User: The target is Lysozyme inhibitor LprI-like N-terminal domain-containing protein, from Marinobacter.

Target sequence: MITLSRVIRPFAFLSITLTSVACQAIDNPDAPNYLDAFQSEASAYEQAIFEESQTTSDSMEAYREYIAFLEDELVKASSALAEELSASEKDVFEKSQSAWEAYQEAEKVFVSRVWTPQNFGSSSPFSRLAFYADVLRSRVELLQKYRLQF

Starting nanobody, numbered sequentially along the chain: EVQLVESGGGLVQPGGSLRLSCAASGFTISKYIIAWFRQAPGKEREGVSGIIIIEGSTYYADSVKGRFTISSDNAKNTVYLQMNSLRPEDTAVYYCARDVMFYLDSLDESDFIYWGKGTLVTVSS

Structure prediction before any mutation:
């Protein structure tokens, strides 16, 4: 079994960044576990990328499919959260979303300019997709955590 | 849902002109690379032109430089390919595609996620 398990994103890094803060908020016990559902689906995509892909080309294709999933999940989570908000709360949320969109656009430009074949060789396309997926996943997880409060 | 819809293809004589349109829905074109590819009968699909709208940067394959111009209308969420001085070898199905990154040093179809269904351009007398 040959995997790309030598990737630069260990599970411990993800757990530390996201789970330690959750102790401060109280979830609505009647809400579906939106975060667990998302993380379960995301894990299946990550298995396709890191554990099931046979070639670099297969891994890149699987990563692009993961990104498409994450982009769709972001839209759905944002819309679902907005349905829980009053009109004035929606206005503030829209400002939060706009600021995050500006941030992720700047990150895409930064990553695209630095992770080039000149600087990082043939691994640079894979790294660019990985960093973009991390930015998307982090935002989706946070939006699902918000939804757990309602 | 992300969708790309090409239009403007047709039959034209050598030396003529056509303008192709790529109407996008489900995303804002200014946040992505939008590119045109083409596939002639019996050939592999090849990159023609691309645009990074937020930077205003464009790319052209050598075979179309000086004859084709890529542009956008952000208000209509649409990218255009103006094709002038058309030749029989420009005959192909033309596809519009979107990529998620802002790195454009060549047009490799494996870098693009979302594709339209294509529009046929035929250049013949």

Advisor: All structures here, and all verdicts on whether a change strengthens, weakens or maintains binding, are computed rather than measured.

User: What happens if the binder takes Phe102 to Val, Phe112 to Leu and Tyr114 to Asp, all in CDR3?

Advisor: Predicted affinity falls, and the variant cannot be placed reliably on the target. Phe102 originally lies against the target's Lys108 and Val109, which a short valine may struggle to reach. The other two residues only graze the target, but any of the three changes could be responsible.

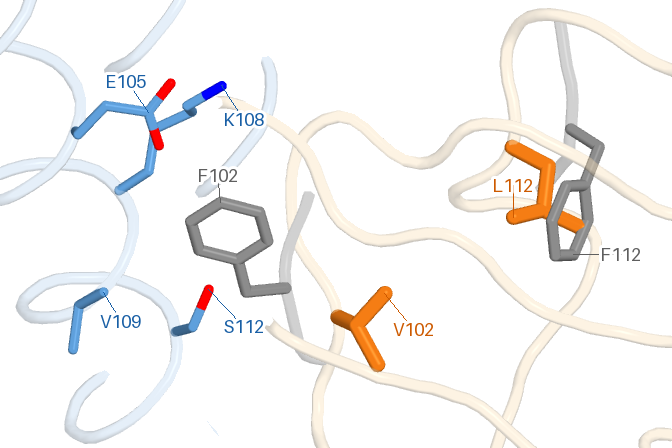
Phe102 to Val and Phe112 to Leu near the target's Lys108 and Val109, with old side chains gray, new ones orange and target residues blue. These views use one predicted model apiece and draw its polar contacts as dashes; the text follows the consensus of the predictions, so the two can differ.

User: How about Tyr32 to Arg in CDR1, with Phe102 to Tyr and Tyr114 to Phe?

Advisor: This set is expected to hurt, and no dependable complex emerges. Tyr32 sits lightly against the target's Glu71 and Lys108, so arginine might meet repulsion as well as attraction. Tyr102 would also bring a hydroxyl to a greasy contact. The starting design remains the current lead.

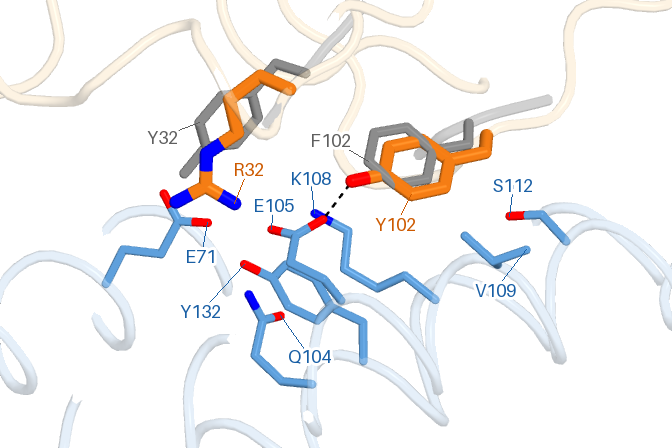
Phe102 to Tyr and Tyr32 to Arg, with the target's Glu71, Lys108 and Val109.

User: And Tyr103 to Gln alone, in CDR3?

Advisor: Predicted affinity holds about level, so the change is not kept. The tyrosine rests on the target's Ser112, Thr116, Pro117 and Arg128, while glutamine only brushes that patch. The contacts don't explain why this costs so little.

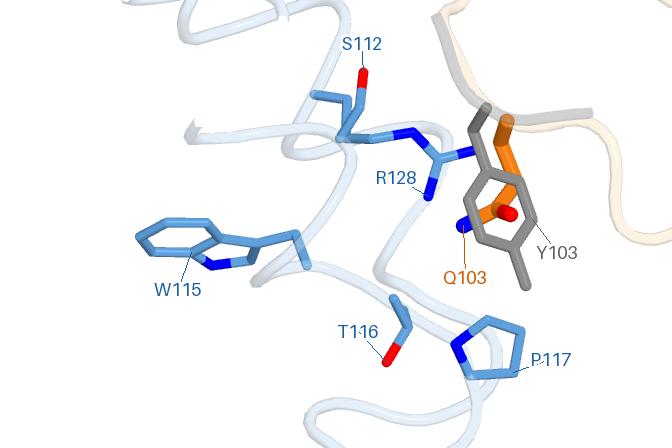
Tyr103 to Gln beside the target's Ser112, Thr116, Pro117 and Arg128.

User: What about Met101 to Trp, also in CDR3?

Advisor: It is expected to hurt, leaving the binder's position uncertain. The flexible methionine fits against the target's Arg128 and Tyr132, where a large, rigid ring system may lack room.

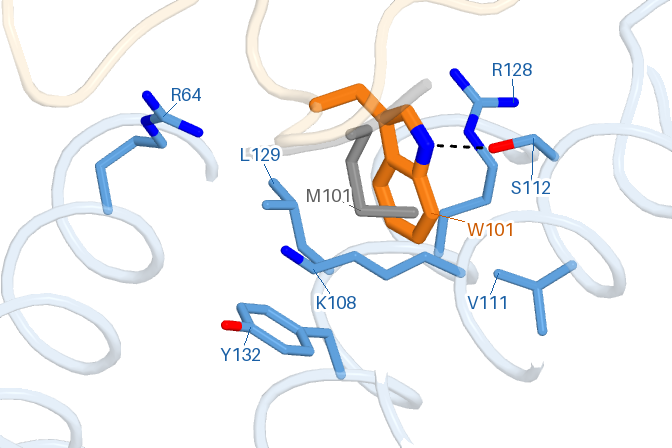
Met101 to Trp near the target's Arg128, Leu129 and Tyr132.

User: Suppose CDR3 gets Phe102 to Leu and Ser110 to Arg.

Advisor: Predicted affinity rises, making this the current lead. Leucine preserves the packing on the target's Lys108 and Val109, and its backbone hydrogen bonding extends from Ser112 to Arg113. The binder's Arg110 keeps a backbone hydrogen bond with the target's Arg64 and adds contact with Met60, while the binder's Met101 now reaches Lys108. An aromatic ring seems unnecessary at 102, though the two changes share the credit.

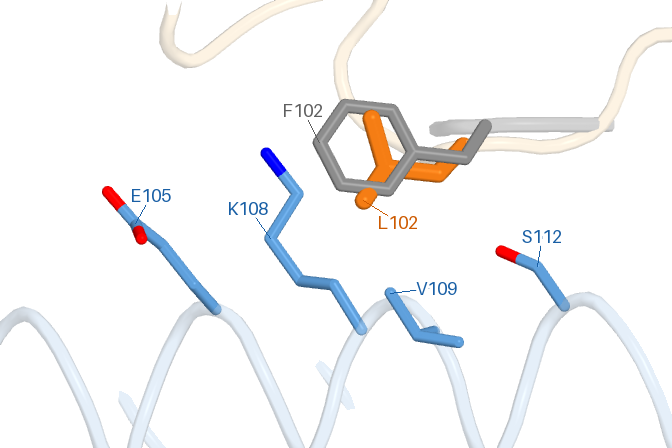
Phe102 to Leu beside the target's Lys108, Val109 and Ser112.

User: What does Arg98 to Lys in CDR3 do?

Advisor: Predicted affinity is essentially unchanged, and the current lead keeps arginine. Both residues form a salt bridge with the target's Glu71, suggesting that either positive side chain serves. The binder's Leu102 loses contact with the target's Val109, at no evident cost.

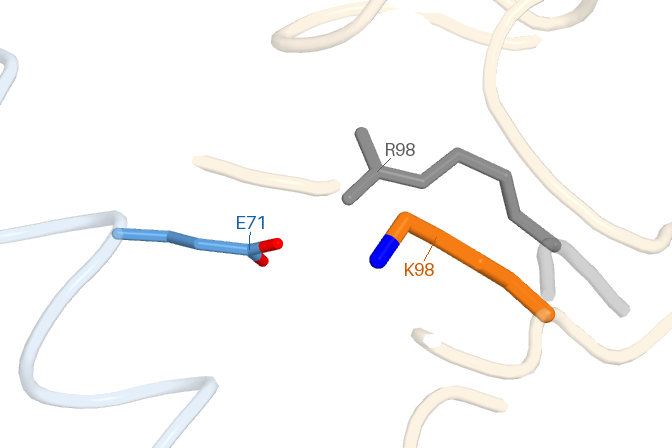
Arg98 to Lys with the target's Glu71.

User: And Lys31 to Thr in CDR1?

Advisor: This is expected to help greatly, and it becomes the current lead. Like lysine, threonine lies against the target's Glu105, but it also makes a backbone hydrogen bond with Lys108. Elsewhere, the binder's Tyr32 gains a hydrogen bond to Glu71, Asp99 a salt bridge to Arg64, and Met101 contact with Leu129. In exchange, the binder's Arg110, Ile113 and Tyr114 lose links to the target's Arg64, Ile67 and Glu71, respectively. A smaller, neutral residue near the target's Lys108 may let the whole interface settle differently.

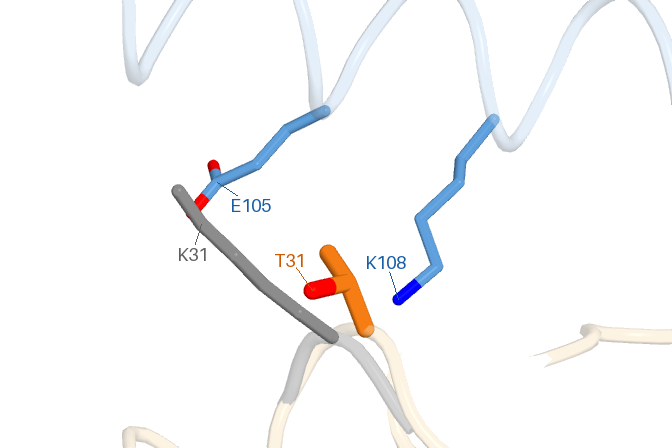
Lys31 to Thr by the target's Glu105 and Lys108, with the old binder laid onto the new pose.

User: What about Tyr103 to Thr?

Advisor: Predicted affinity drops. Tyrosine spans the target's Thr116, Pro117 and Arg128, whereas threonine retains only Arg128, and the binder's Met101 slips off Lys108. Since the longer glutamine is tolerated in the starting design, reach may matter more here than the ring itself.

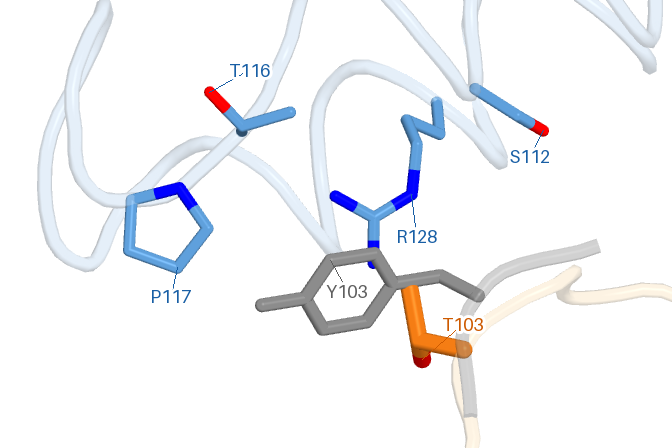
Tyr103 to Thr near the target's Thr116, Pro117 and Arg128.

User: What if Tyr103 to Thr comes with Asp99 to Gly and Met101 to Gly?

Advisor: Predicted affinity falls sharply, with no credible docking. The glycines remove the side chains that pair with the target's Arg64 and cover its Lys108, Arg128, Leu129 and Tyr132. They may also make CDR3 too floppy.

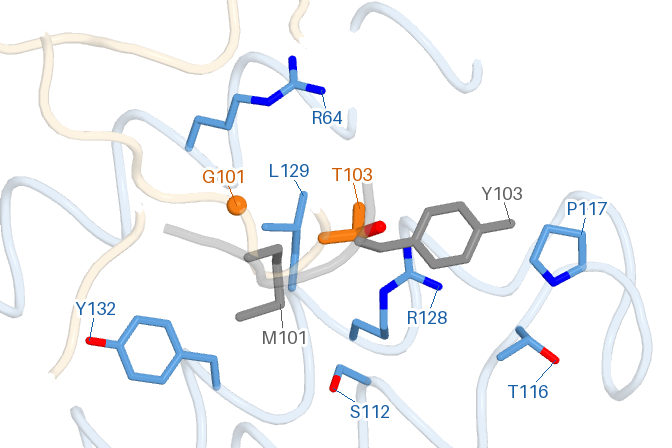
Met101 to Gly and Tyr103 to Thr near the target's Pro117, Arg128 and Tyr132.

User: How do Asp99 to Glu, Met101 to Ile and Arg110 to Ser fare?

Advisor: They are expected to hurt badly, and the binding arrangement becomes uncertain. Glutamate keeps the charge facing the target's Arg64 but is longer, and branched isoleucine may fit less readily than methionine. Serine cannot form the salt bridges that Arg110 now makes with the target's Asp58 and Glu61. These effects can't be separated.

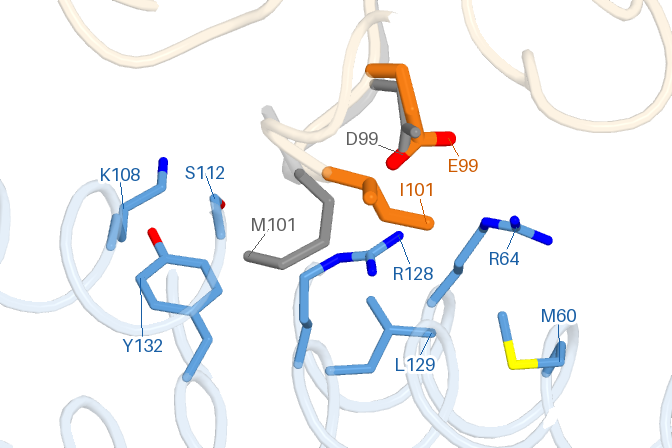
Met101 to Ile and Asp99 to Glu around the target's Arg64, Arg128 and Tyr132.

User: And Thr31 to Ile with Arg110 to Ile?

Advisor: Predicted affinity falls steeply, without a trustworthy model of the complex. One change puts a bulkier, nonpolar group by the target's Glu105, and the other removes the charge paired with its Asp58 and Glu61. Either could contribute.

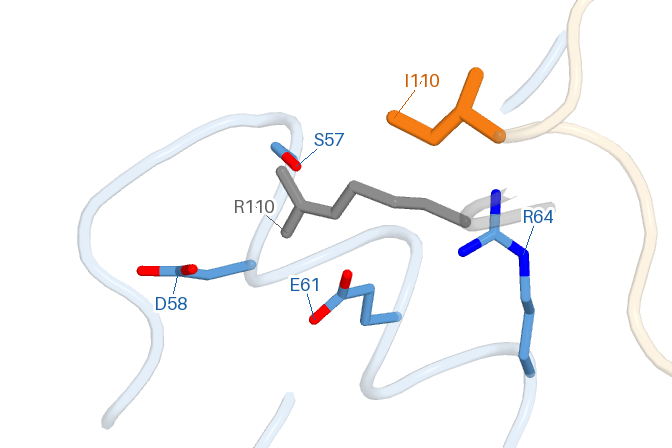
Arg110 to Ile by the target's Ser57, Asp58 and Glu61.

User: What about Glu55 to Arg in CDR2, with Leu102 to Lys and Tyr114 to Pro?

Advisor: The combination is expected to hurt severely, and the binder finds no convincing placement. Glu55 forms a salt bridge with the target's Arg113 and Leu102 leans on its Lys108 and Val109, so both replacements probably set positive charge against positive charge. Proline removes the ring resting on the target's Ala68 and may distort the loop.

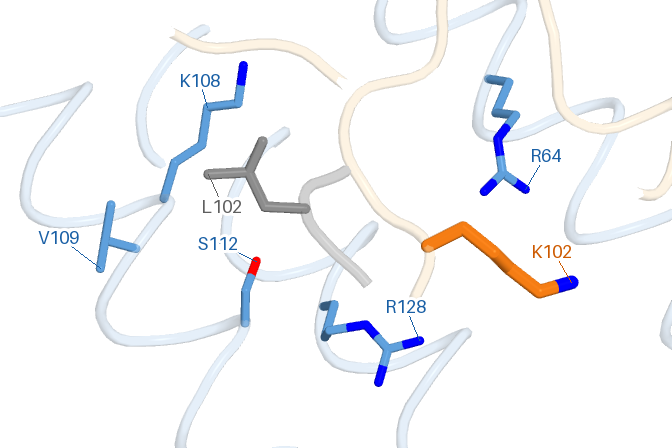
Leu102 to Lys near the target's Lys108 and Val109, with the variant laid onto the earlier design's pose.

User: What happens with Met101 to Asp, Arg110 to Leu and Ile113 to Val?

Advisor: Predicted affinity rises, and all three changes enter the current lead. In place of methionine's broad packing, Asp101 forms salt bridges with the target's Arg64 and Arg128 and hydrogen-bonds to Tyr132, still resting against it. Leu110 gives up arginine's salt bridges and just skims the target's Glu61, while Val113 keeps isoleucine's contacts with Arg64 and Glu65. The binder's Ile54 gains contact with Val109, and its Val100 leaves Tyr132. An acid between two arginines is a plausible source of the gain, though no variant isolates it.

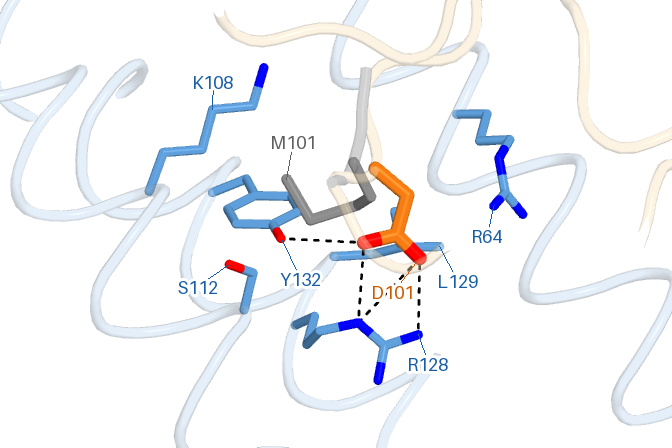
Metionine 101 to Asp among the target's Arg64, Arg128 and Tyr132.

User: And Asp101 to Asn with Leu110 to Val?

Advisor: Predicted affinity falls a long way. Neutral asparagine loses the salt bridges, instead hydrogen-bonding to the target's Arg128 and the backbone of Pro125 and lying against Arg128 and Leu129. Val110 makes no lasting contact, and the binder's Val100, Leu102 and Val113 lose links to the target's Lys108, Val109 and Glu65, respectively. Since Leu110 hardly touches the target, the lost charge is the likelier cause.

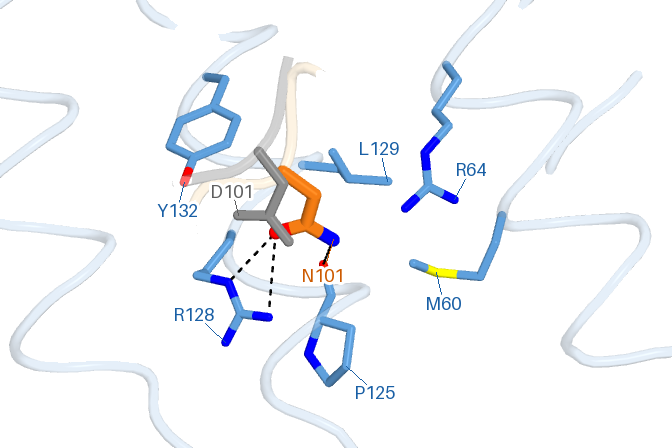
Asp101 to Asn near the target's Arg64, Pro125, Arg128 and Leu129.

User: What about Val100 to Leu in CDR3?

Advisor: It is expected to hurt considerably. Leucine keeps valine's contact with the target's Ile67 and its backbone hydrogen bond with Lys108, and also reaches Arg64, Leu129 and Tyr132. The added contacts don't explain the loss, though the extra bulk may crowd the residues that the binder's Asp101 engages.

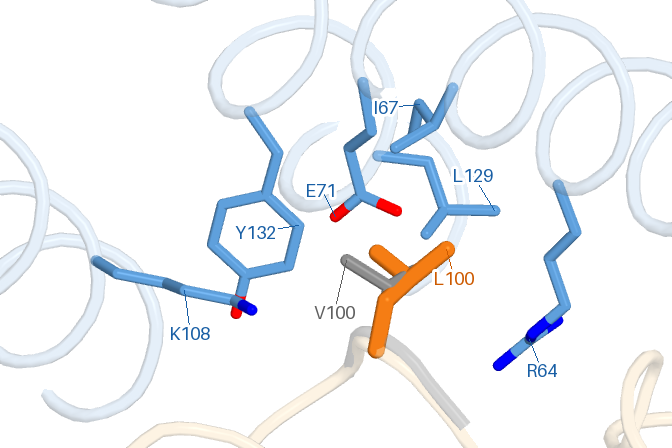
Val100 to Leu among the target's Arg64, Ile67, Leu129 and Tyr132.

User: Which design comes out best, and what does this target want from a binder?

Advisor: The best carries Lys31 to Thr, Met101 to Asp, Phe102 to Leu, Ser110 to Leu and Ile113 to Val. Its predicted affinity is far above that of the start, and its interface is modelled with confidence.

Final sequence: EVQLVESGGGLVQPGGSLRLSCAASGFTISTYIIAWFRQAPGKEREGVSGIIIIEGSTYYADSVKGRFTISSDNAKNTVYLQMNSLRPEDTAVYYCARDVDLYLDSLDELDFVYWGKGTLVTVSS

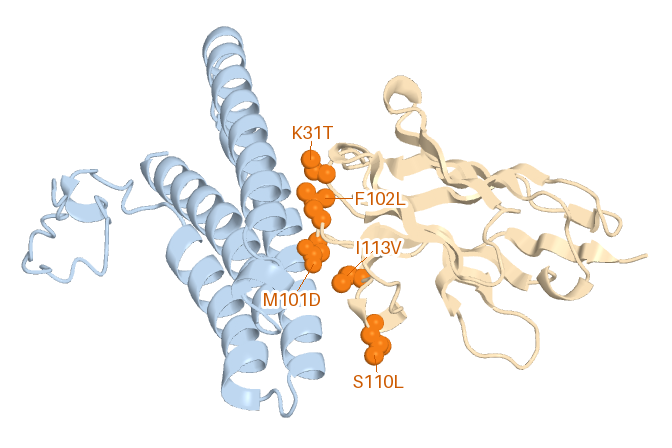
The final complex, with the target pale blue, the binder pale orange and side chains that differ from the start as orange spheres.

The predictions favor a binder that matches the charges on this mostly helical surface. The binder's Asp99, Asp101 and Asp111 pair with the target's Arg64, Asp101 also with Arg128, and Glu55 with Arg113. A positive residue at binder position 98 meets the target's Glu71, which the binder's Tyr32 also hydrogen-bonds.

Around these pairs, the predictions favor a small, neutral threonine at binder position 31, the clearest single gain. They also favor compact valine at 100 against the target's Ile67, leucine at 102 against Lys108 and Val109, and a long side chain such as tyrosine at 103 reaching Thr116 and Pro117. Position 110 appears not to need a charge.

They argue against extra bulk at binder positions 100 and 101 and a short side chain at 103. Less certainly, because these come with other changes, they disfavor neutralizing Asp101, putting glycines at 99 and 101, and placing positive charge at 55 or 102.